The target was a MalT-like TPR region domain-containing protein from Bradyrhizobium canariense: MEQARLAIAASSEIRDRWCLPRIHTICGRILQSLGEIDAAEANLRMAVDIAAAQSAKGAQLQAASSLGRLWLGQGKPQQAREMLAPVYCWFTEGFETRDLKMAKVLLDELSA

The starting design was a 64-residue minibinder: SSSEFVEKVAKLAYKEAKEFVADEADDILEENGDEDALEELLLEVTSEAFNLVIDTYRELRARA

Predicted starting complex, target first:
């Protein structure tokens, strides 16, 4: 029991730091699907901030896209565009990937 | 029921965690990791996301 608990704690400590933006993005997306919009936004904002602090541009794009979709659903397309566009425009390659394709679709919706 | 809600959250967390692990799989395996490392990451991300959602609901209930 004690050895298993110690192994879990050590693994969580090491892994949580690099995975943390994605964990908050997942949490935010689940909360949104369950109707807890304020808590979802809080988690997605945290994910964007943590990813930015880590210079994890891929994770930042994923979190920002989810946050932008949430703000679009709240009738805040200008706020979503102002947040997402700079993150998207940082990229210079990889535009065939799912994440960048979906971010572009969202940006086009935010400008309509 | 609360057990149905908990199961629903666990399934959602697992589904999202699978997508994350799939995105990272090539890099993890190239780093001389093995398939056990992918399974460990999947379970850890699932558990952490699940716990965050459940803790959020506990906090919301405490405010009500």
């Amino acid at each position: 029991m004690e050895q298993a608990r110690l192994a879990i704690a050590a693994s969580s400590e090491i892994r949580d730091r690099w995975c943390l933006p994605r964990i908050h993005t997942i949490c935010g997306r689940i909360l949104q699907s369950l109707g807890e919009i304020d808590a979802a936004e809080a988690n997605l904002r945290m994910a964007v901030d943590i990813a930015a602090a880590q210079s994890a541009k891929g994770a930042q794009l994923q979190a920002a896209s989810s946050l932008g979709r949430l703000w679009l659903g709240q009738g805040k397309p200008q706020q979503a565009r102002e947040m997402l566009a700079p993150v998207y425009c940082w990229f210079t390659e990889g535009f065939e990937t799912r994440d960048l394709k979906m971010a572009k679709v969202l940006l086009d919706e935010l400008s309509a | 029921s609360s057990s149905e809600f908990v199961e629903k959250v666990a399934k959602l967390a697992y589904k999202e965690a699978k997508e994350f692990v799939a995105d990272e799989a090539d890099d993890i395996l190239e780093e001389n990791g093995d398939e056990d490392a992918l399974e460990e990451l999947l379970l850890e991300v699932t558990s952490e996301a699940f716990n965050l959602v459940i803790d959020t609901y506990r906090e919301l209930r405490a405010r009500a």

The site was largely helical, running from the target's R15 and W18, past I23, I26 and C27, to I30, L31 and L34, with R22, R29, E36 and R98 supplying further charges. The binder laid two helices against it. All structures and binding effects here were predicted by computer, and none was measured.

The first mutant combined E19K, F20W and L52F, and it scored far below the starting design. K19 put a positive charge beside the target's R29, while W20 kept the target's W18 and R22 but lost C19. F52 added the target's H24 to its contact with C27, and the binder's A49 came off I26. Repulsion or excess bulk could have been responsible.

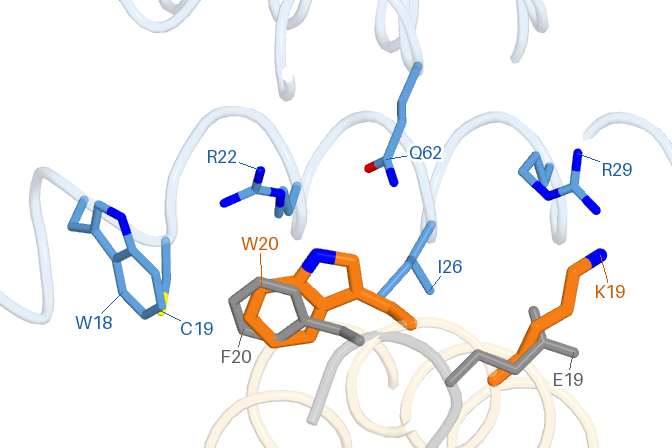
Binder swaps F20W and E19K are shown near the target's W18, R22 and R29, with old side chains gray, new ones orange and target residues blue. Each close-up shows one of several predicted models, with close polar atoms joined by dashes; the text counts only contacts that most of the models share.

V9M with E16V was predicted to be very harmful. V9 had only grazed the target's L34, but E16 had lain against I26 and formed a salt bridge with R29, which valine cannot do. The mutant could not be placed reliably on the target, so the lost bridge was only a suspect.

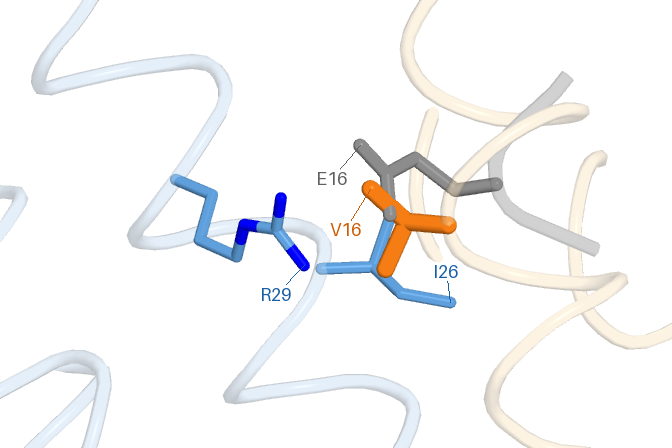
The binder's E16V is shown with the target's I26 and R29.

A13W with F20T also scored far below the parent, the best design so far. Tryptophan pressed on the target's I30, which alanine had just brushed, and the binder shifted. T20 left the target's W18, C19 and R22 for I26 and hydrogen bonds with R29 and Q62, while the binder's E16 lost its salt bridge. The new hydrogen bonds apparently did not repay the disruption.

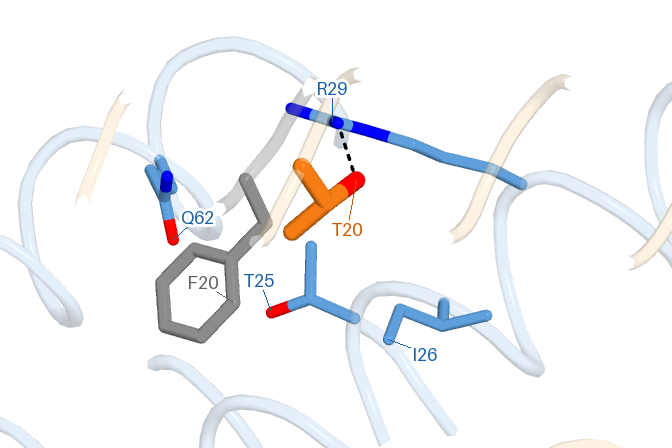
F20T is shown near the target's I26, R29 and Q62, with the old binder laid onto the new pose.

With N32F, T56Q and L60I, predicted binding was essentially unchanged. F32 reached the target's R15, where asparagine had made no lasting contact, and the binder's I28 met W18. Q56 traded the target's L31 for a hydrogen bond to N43, I60 stayed on E36, and the binder's Y57 left L31 and L34. Gains and losses may have cancelled, and the parent was retained.

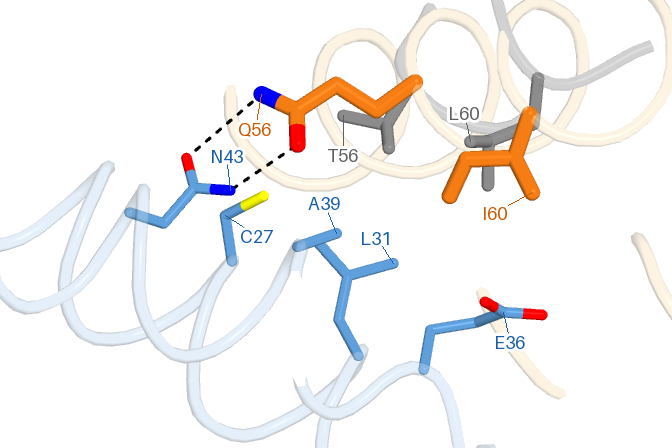
The binder's T56Q and L60I are shown with the target's L31, E36 and N43.

A17G with F20T was expected to hurt badly. A17 had sat at the edge of the target's I26, and F20 had covered W18, C19 and R22. No dependable pose emerged. Glycine tends to loosen a helix and threonine offers little nonpolar surface, so either swap might have contributed.

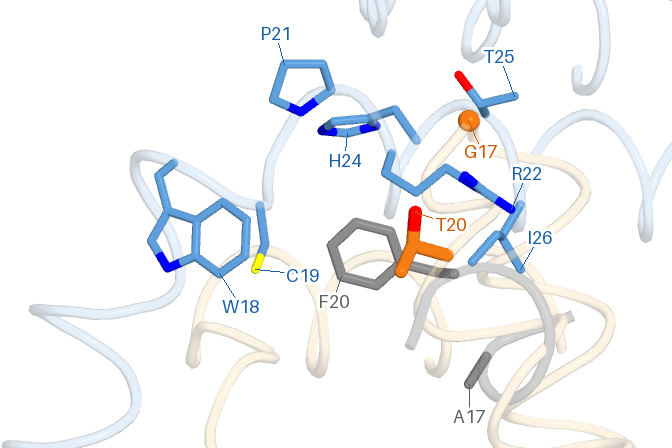
F20T and A17G are shown near the target's W18, R22 and I26, with the mutant laid onto the parent's pose.

Next came F20L, N32F and R61K, and predicted binding improved. In a shifted pose, L20 lay against the target's R22, I26 and Q62, leaving W18 and C19. F32 now spanned the target's I14, R15 and W18, whereas position 61 made no persistent contact before or after. Perhaps the smaller leucine let the new ring settle more fully than it had alongside F20, though no swap was isolated. This mutant became the parent.

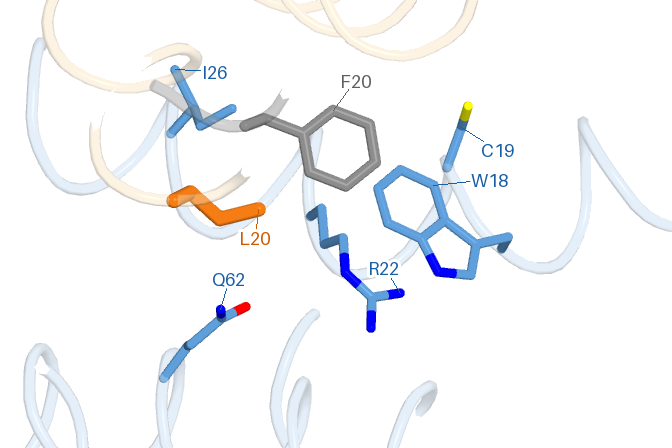
The binder's F20L is shown with the target's W18, R22, I26 and Q62.

F5I with L41V was predicted to stabilize the complex further. I5 touched the target's L34 as phenylalanine had, and V41 kept R15 but released W18. The binder's E24 picked up W18, its E40 met R15, and its D23 formed a salt bridge with R98, although L20 lost I26 and Q62. Smaller side chains may have let their neighbours seat better. Both swaps were carried forward.

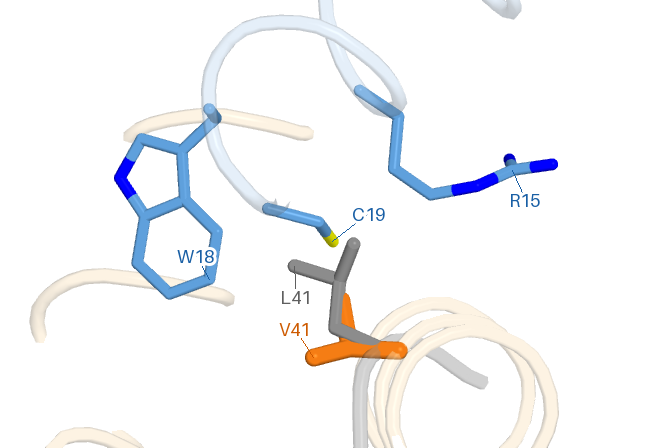
The binder's L41V is shown with the target's R15, W18 and C19.

E19L with E31L scored level with this new parent and was not kept. Neither residue at position 19 engaged the target. L31 rested on the target's W18, where glutamate had only skimmed I14 and W18, but the added nonpolar contact brought no evident benefit.

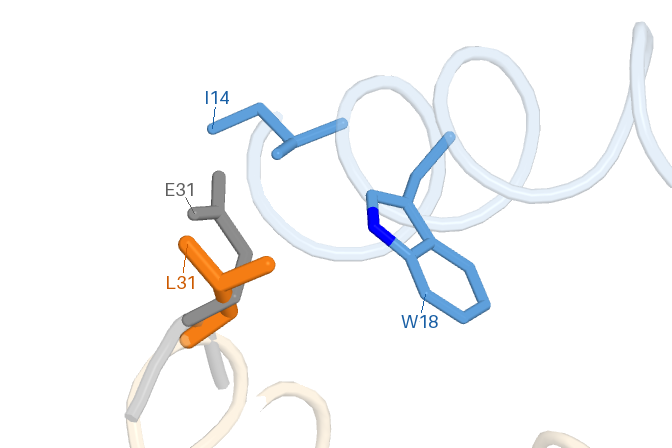
The binder's E31L is shown with the target's I14 and W18.

F32N with Y57R reduced predicted binding. Restoring asparagine gave up the ring's contacts with the target's I14, R15 and W18, while R57, like tyrosine, stayed at the fringe of L34 and E36. The binder's I5 also left L34, and its K61 lost a salt bridge to E36. The missing ring was a plausible cause, though both ends of the interface had suffered.

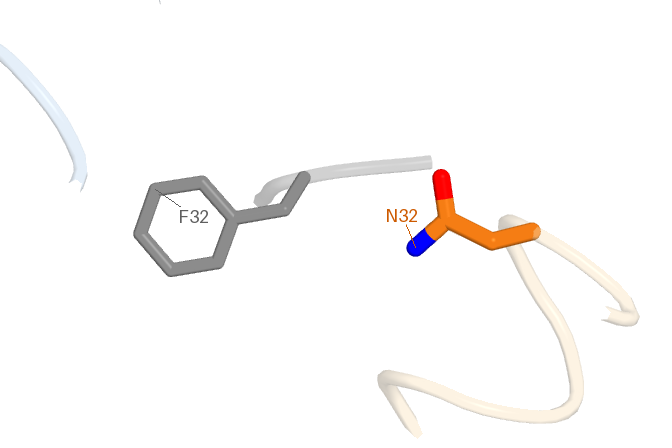
F32N is shown with the old binder laid onto the new pose and no target residue near enough to draw.

I5F, F32N and T56K together were predicted to be harmful. F5 still met the target's L34, K56 moved from L31 to A39, and N32 again found no partner. The bridge from the binder's D23 to the target's R98 also disappeared. Two different mutants had now lost F32 and declined, strengthening the inference that the ring mattered.

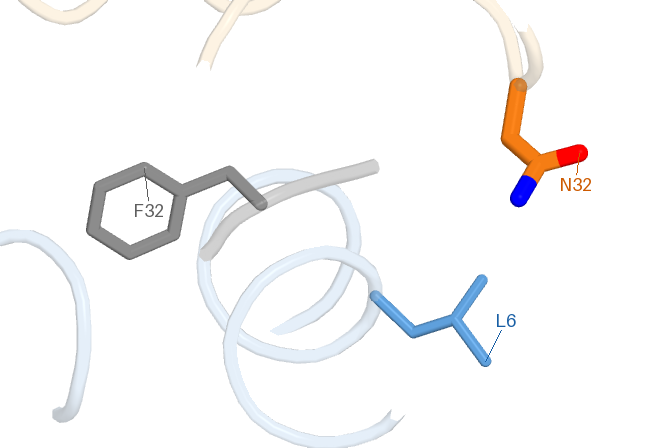
F32N is shown with the target's L6, the old binder laid onto the new pose.

The mutant with E19D, E44Y and T56Q was predicted to be harmless, though no improvement. D19 stayed clear of the target, and Q56 again exchanged L31 for a hydrogen bond with N43. E44 had been in a mixed environment, attracted by the target's R15 but close to the like charge of D16. Tyrosine gave up both effects and lay across D16, C19 and I23, seemingly an even trade.

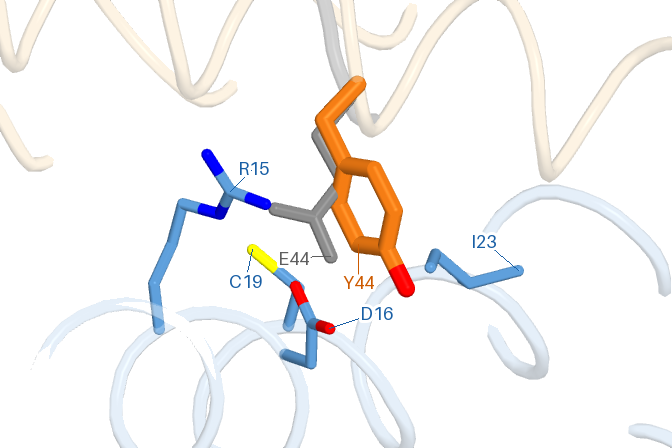
The binder's E44Y is shown with the target's R15, D16, C19 and I23.

E19M, D23T and E44Q likewise left predicted binding about where it was. T23 surrendered the salt bridge to the target's R98, while M19 came to lean on that arginine. Q44 hydrogen-bonded to the target's R15 and D16, as a neutral amide can, and kept C19. The R98 bridge thus looked dispensable, at least in this company.

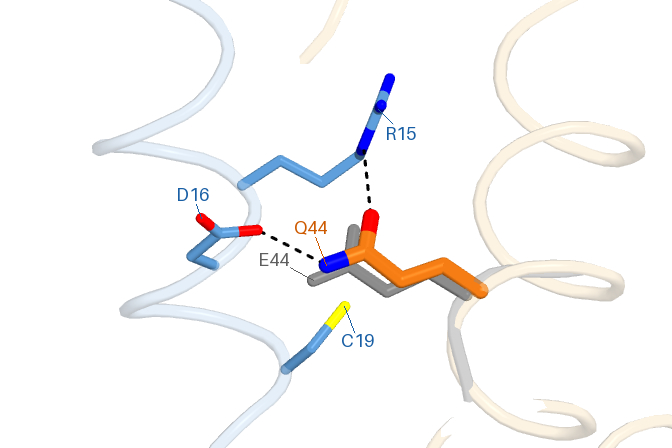
The binder's E44Q is shown with the target's R15, D16 and C19.

E16Q with A49H was predicted to destabilize the complex severely. Both original residues had touched the target's I26, and the mutant had no trustworthy pose. Glutamine removed the charge that paired with the target's R29, while histidine demanded more room than alanine. Either could have been the problem.

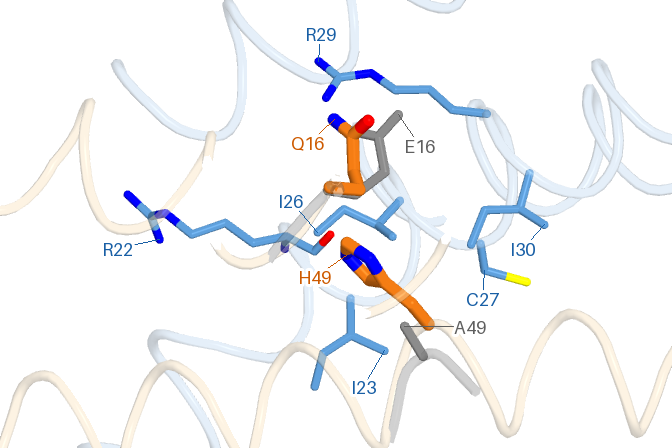
E16Q and A49H are shown near the target's I26 and R29, with the mutant laid onto the parent's pose.

A13L with E44A scored below the parent. L13 made firmer contact with the target's I30, but A44 dropped R15 and D16 and scarcely reached C19. The binder's L20 also lost R22, and its V45 lost I23. A larger residue at 13 may have nudged the helices, or alanine at 44 may have left too much uncovered.

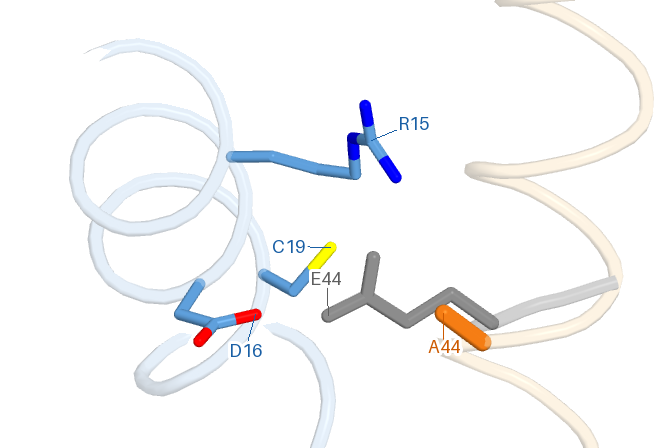
The binder's E44A is shown with the target's R15, D16 and C19.

E40D, E44Y and L60I were expected neither to help nor to hurt. The shorter D40 preserved the salt bridge with the target's R15, I60 remained against E36, and Y44 again covered D16, C19 and I23. Two conservative swaps and an already tolerated one had changed little.

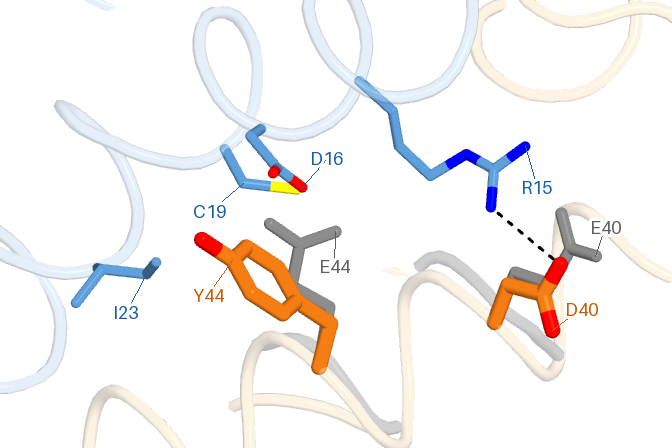
The binder's E44Y and E40D are shown with the target's R15, D16, C19 and I23.

With F32Y, E44K and T56Y, predicted binding fell. K44 paired with the target's D16 instead of R15, and Y56 kept L31 while adding A39 and a hydrogen bond to E36. Y32, however, held none of phenylalanine's contacts, and the binder's I28 left the target's W18. The added hydroxyl may have suited that patch poorly, though the other swaps could have shared the blame.

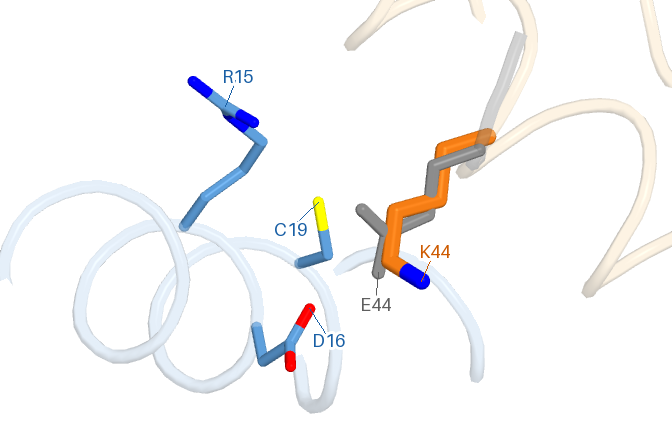
The binder's E44K is shown with the target's R15, D16 and C19.

E24Q, E44F and Y57W scored about the same as the parent. Q24 stayed on the target's W18 but lost glutamate's salt bridge to R22 and hydrogen bond to Q62. F44 covered the target's D16, C19 and I23 as tyrosine had, and W57 remained peripheral. Extra nonpolar contact, including the binder's L20 on W18, may have offset the polar losses.

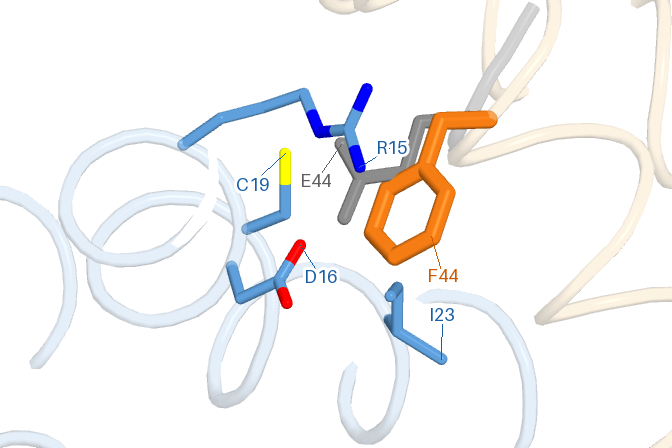
The binder's E44F is shown with the target's R15, D16, C19 and I23.

I28M with E31D was expected to hurt. M28 still touched the target's W18, but the shorter D31 lost even glancing contact with I14 and W18. The binder's E24 came off W18, its F32 off I14, and its D23 off R98. These modest swaps seemed to have unsettled their neighbours.

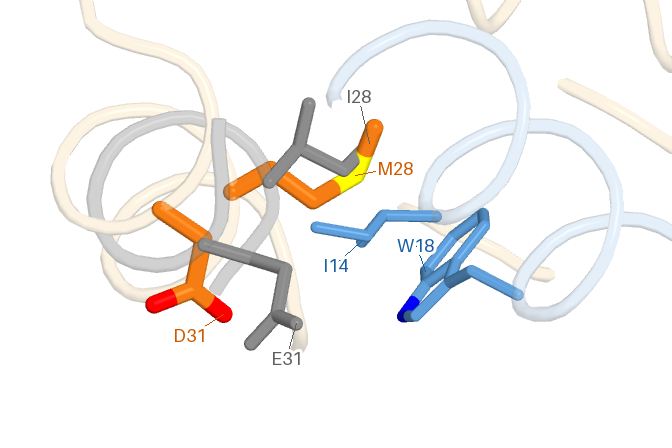
The binder's I28M and E31D are shown with the target's I14 and W18.

E24A, E31D and E40Y sharply reduced predicted binding. A24 abandoned the target's W18 and Q62 and hardly reached R22, while D31 only skirted W18. Y40 lost the salt bridge to the target's R15, and the binder's V41 and E44 let go of that arginine too. Releasing R15 and R22 together was a likely cost, though no swap was tested alone.

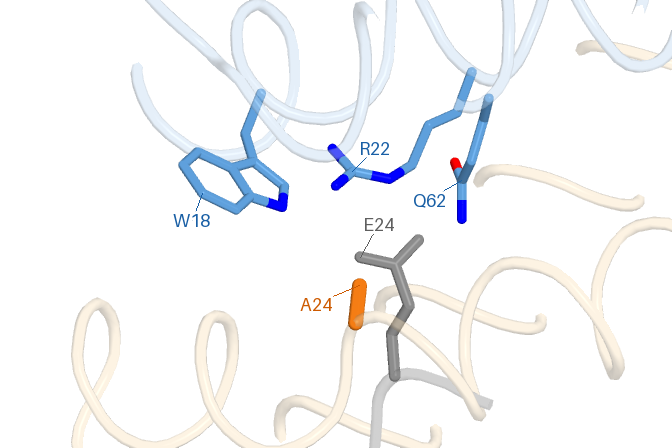
The binder's E24A is shown with the target's W18, R22 and Q62.

The best design overall was therefore the parent carrying F5I, F20L, N32F, L41V and R61K. It scored above the start and had a confidently predicted interface: SSSEIVEKVAKLAYKEAKELVADEADDILEEFGDEDALEEVLLEVTSEAFNLVIDTYRELKARA

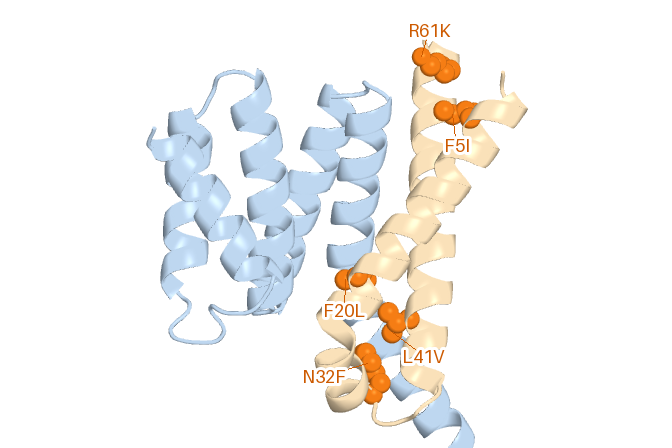
The final complex is shown with the target pale blue, the binder pale orange and side chains that differ from the start as orange spheres.

So what did this target want? Bearing in mind that swaps always came in groups, the predictions favored phenylalanine at binder position 32, over the target's I14, R15 and W18, with I28 beside it. They favored leucine at 20 against R22 and compact nonpolar residues at 5 and 41. The binder's L12, V45, A49, L52 and V53 covered the largely hydrophobic stretch from the target's I23 to L31.

Around that core, the favored design set acids against the target's arginines: E16 at R29, E24 at R22, and glutamate at 40 against R15, where aspartate also served. Glutamine was tolerated at binder position 24, and position 44 accepted glutamate, glutamine, tyrosine or phenylalanine. Positions 19, 23, 56 and 60 also allowed some variation.

The predictions argued against mutants that enlarged the binder's A13 or A49, removed the charge of E16, put threonine or tryptophan at 20, shortened E31, replaced F32 with asparagine or tyrosine, or stripped the acids from 24 and 40 together.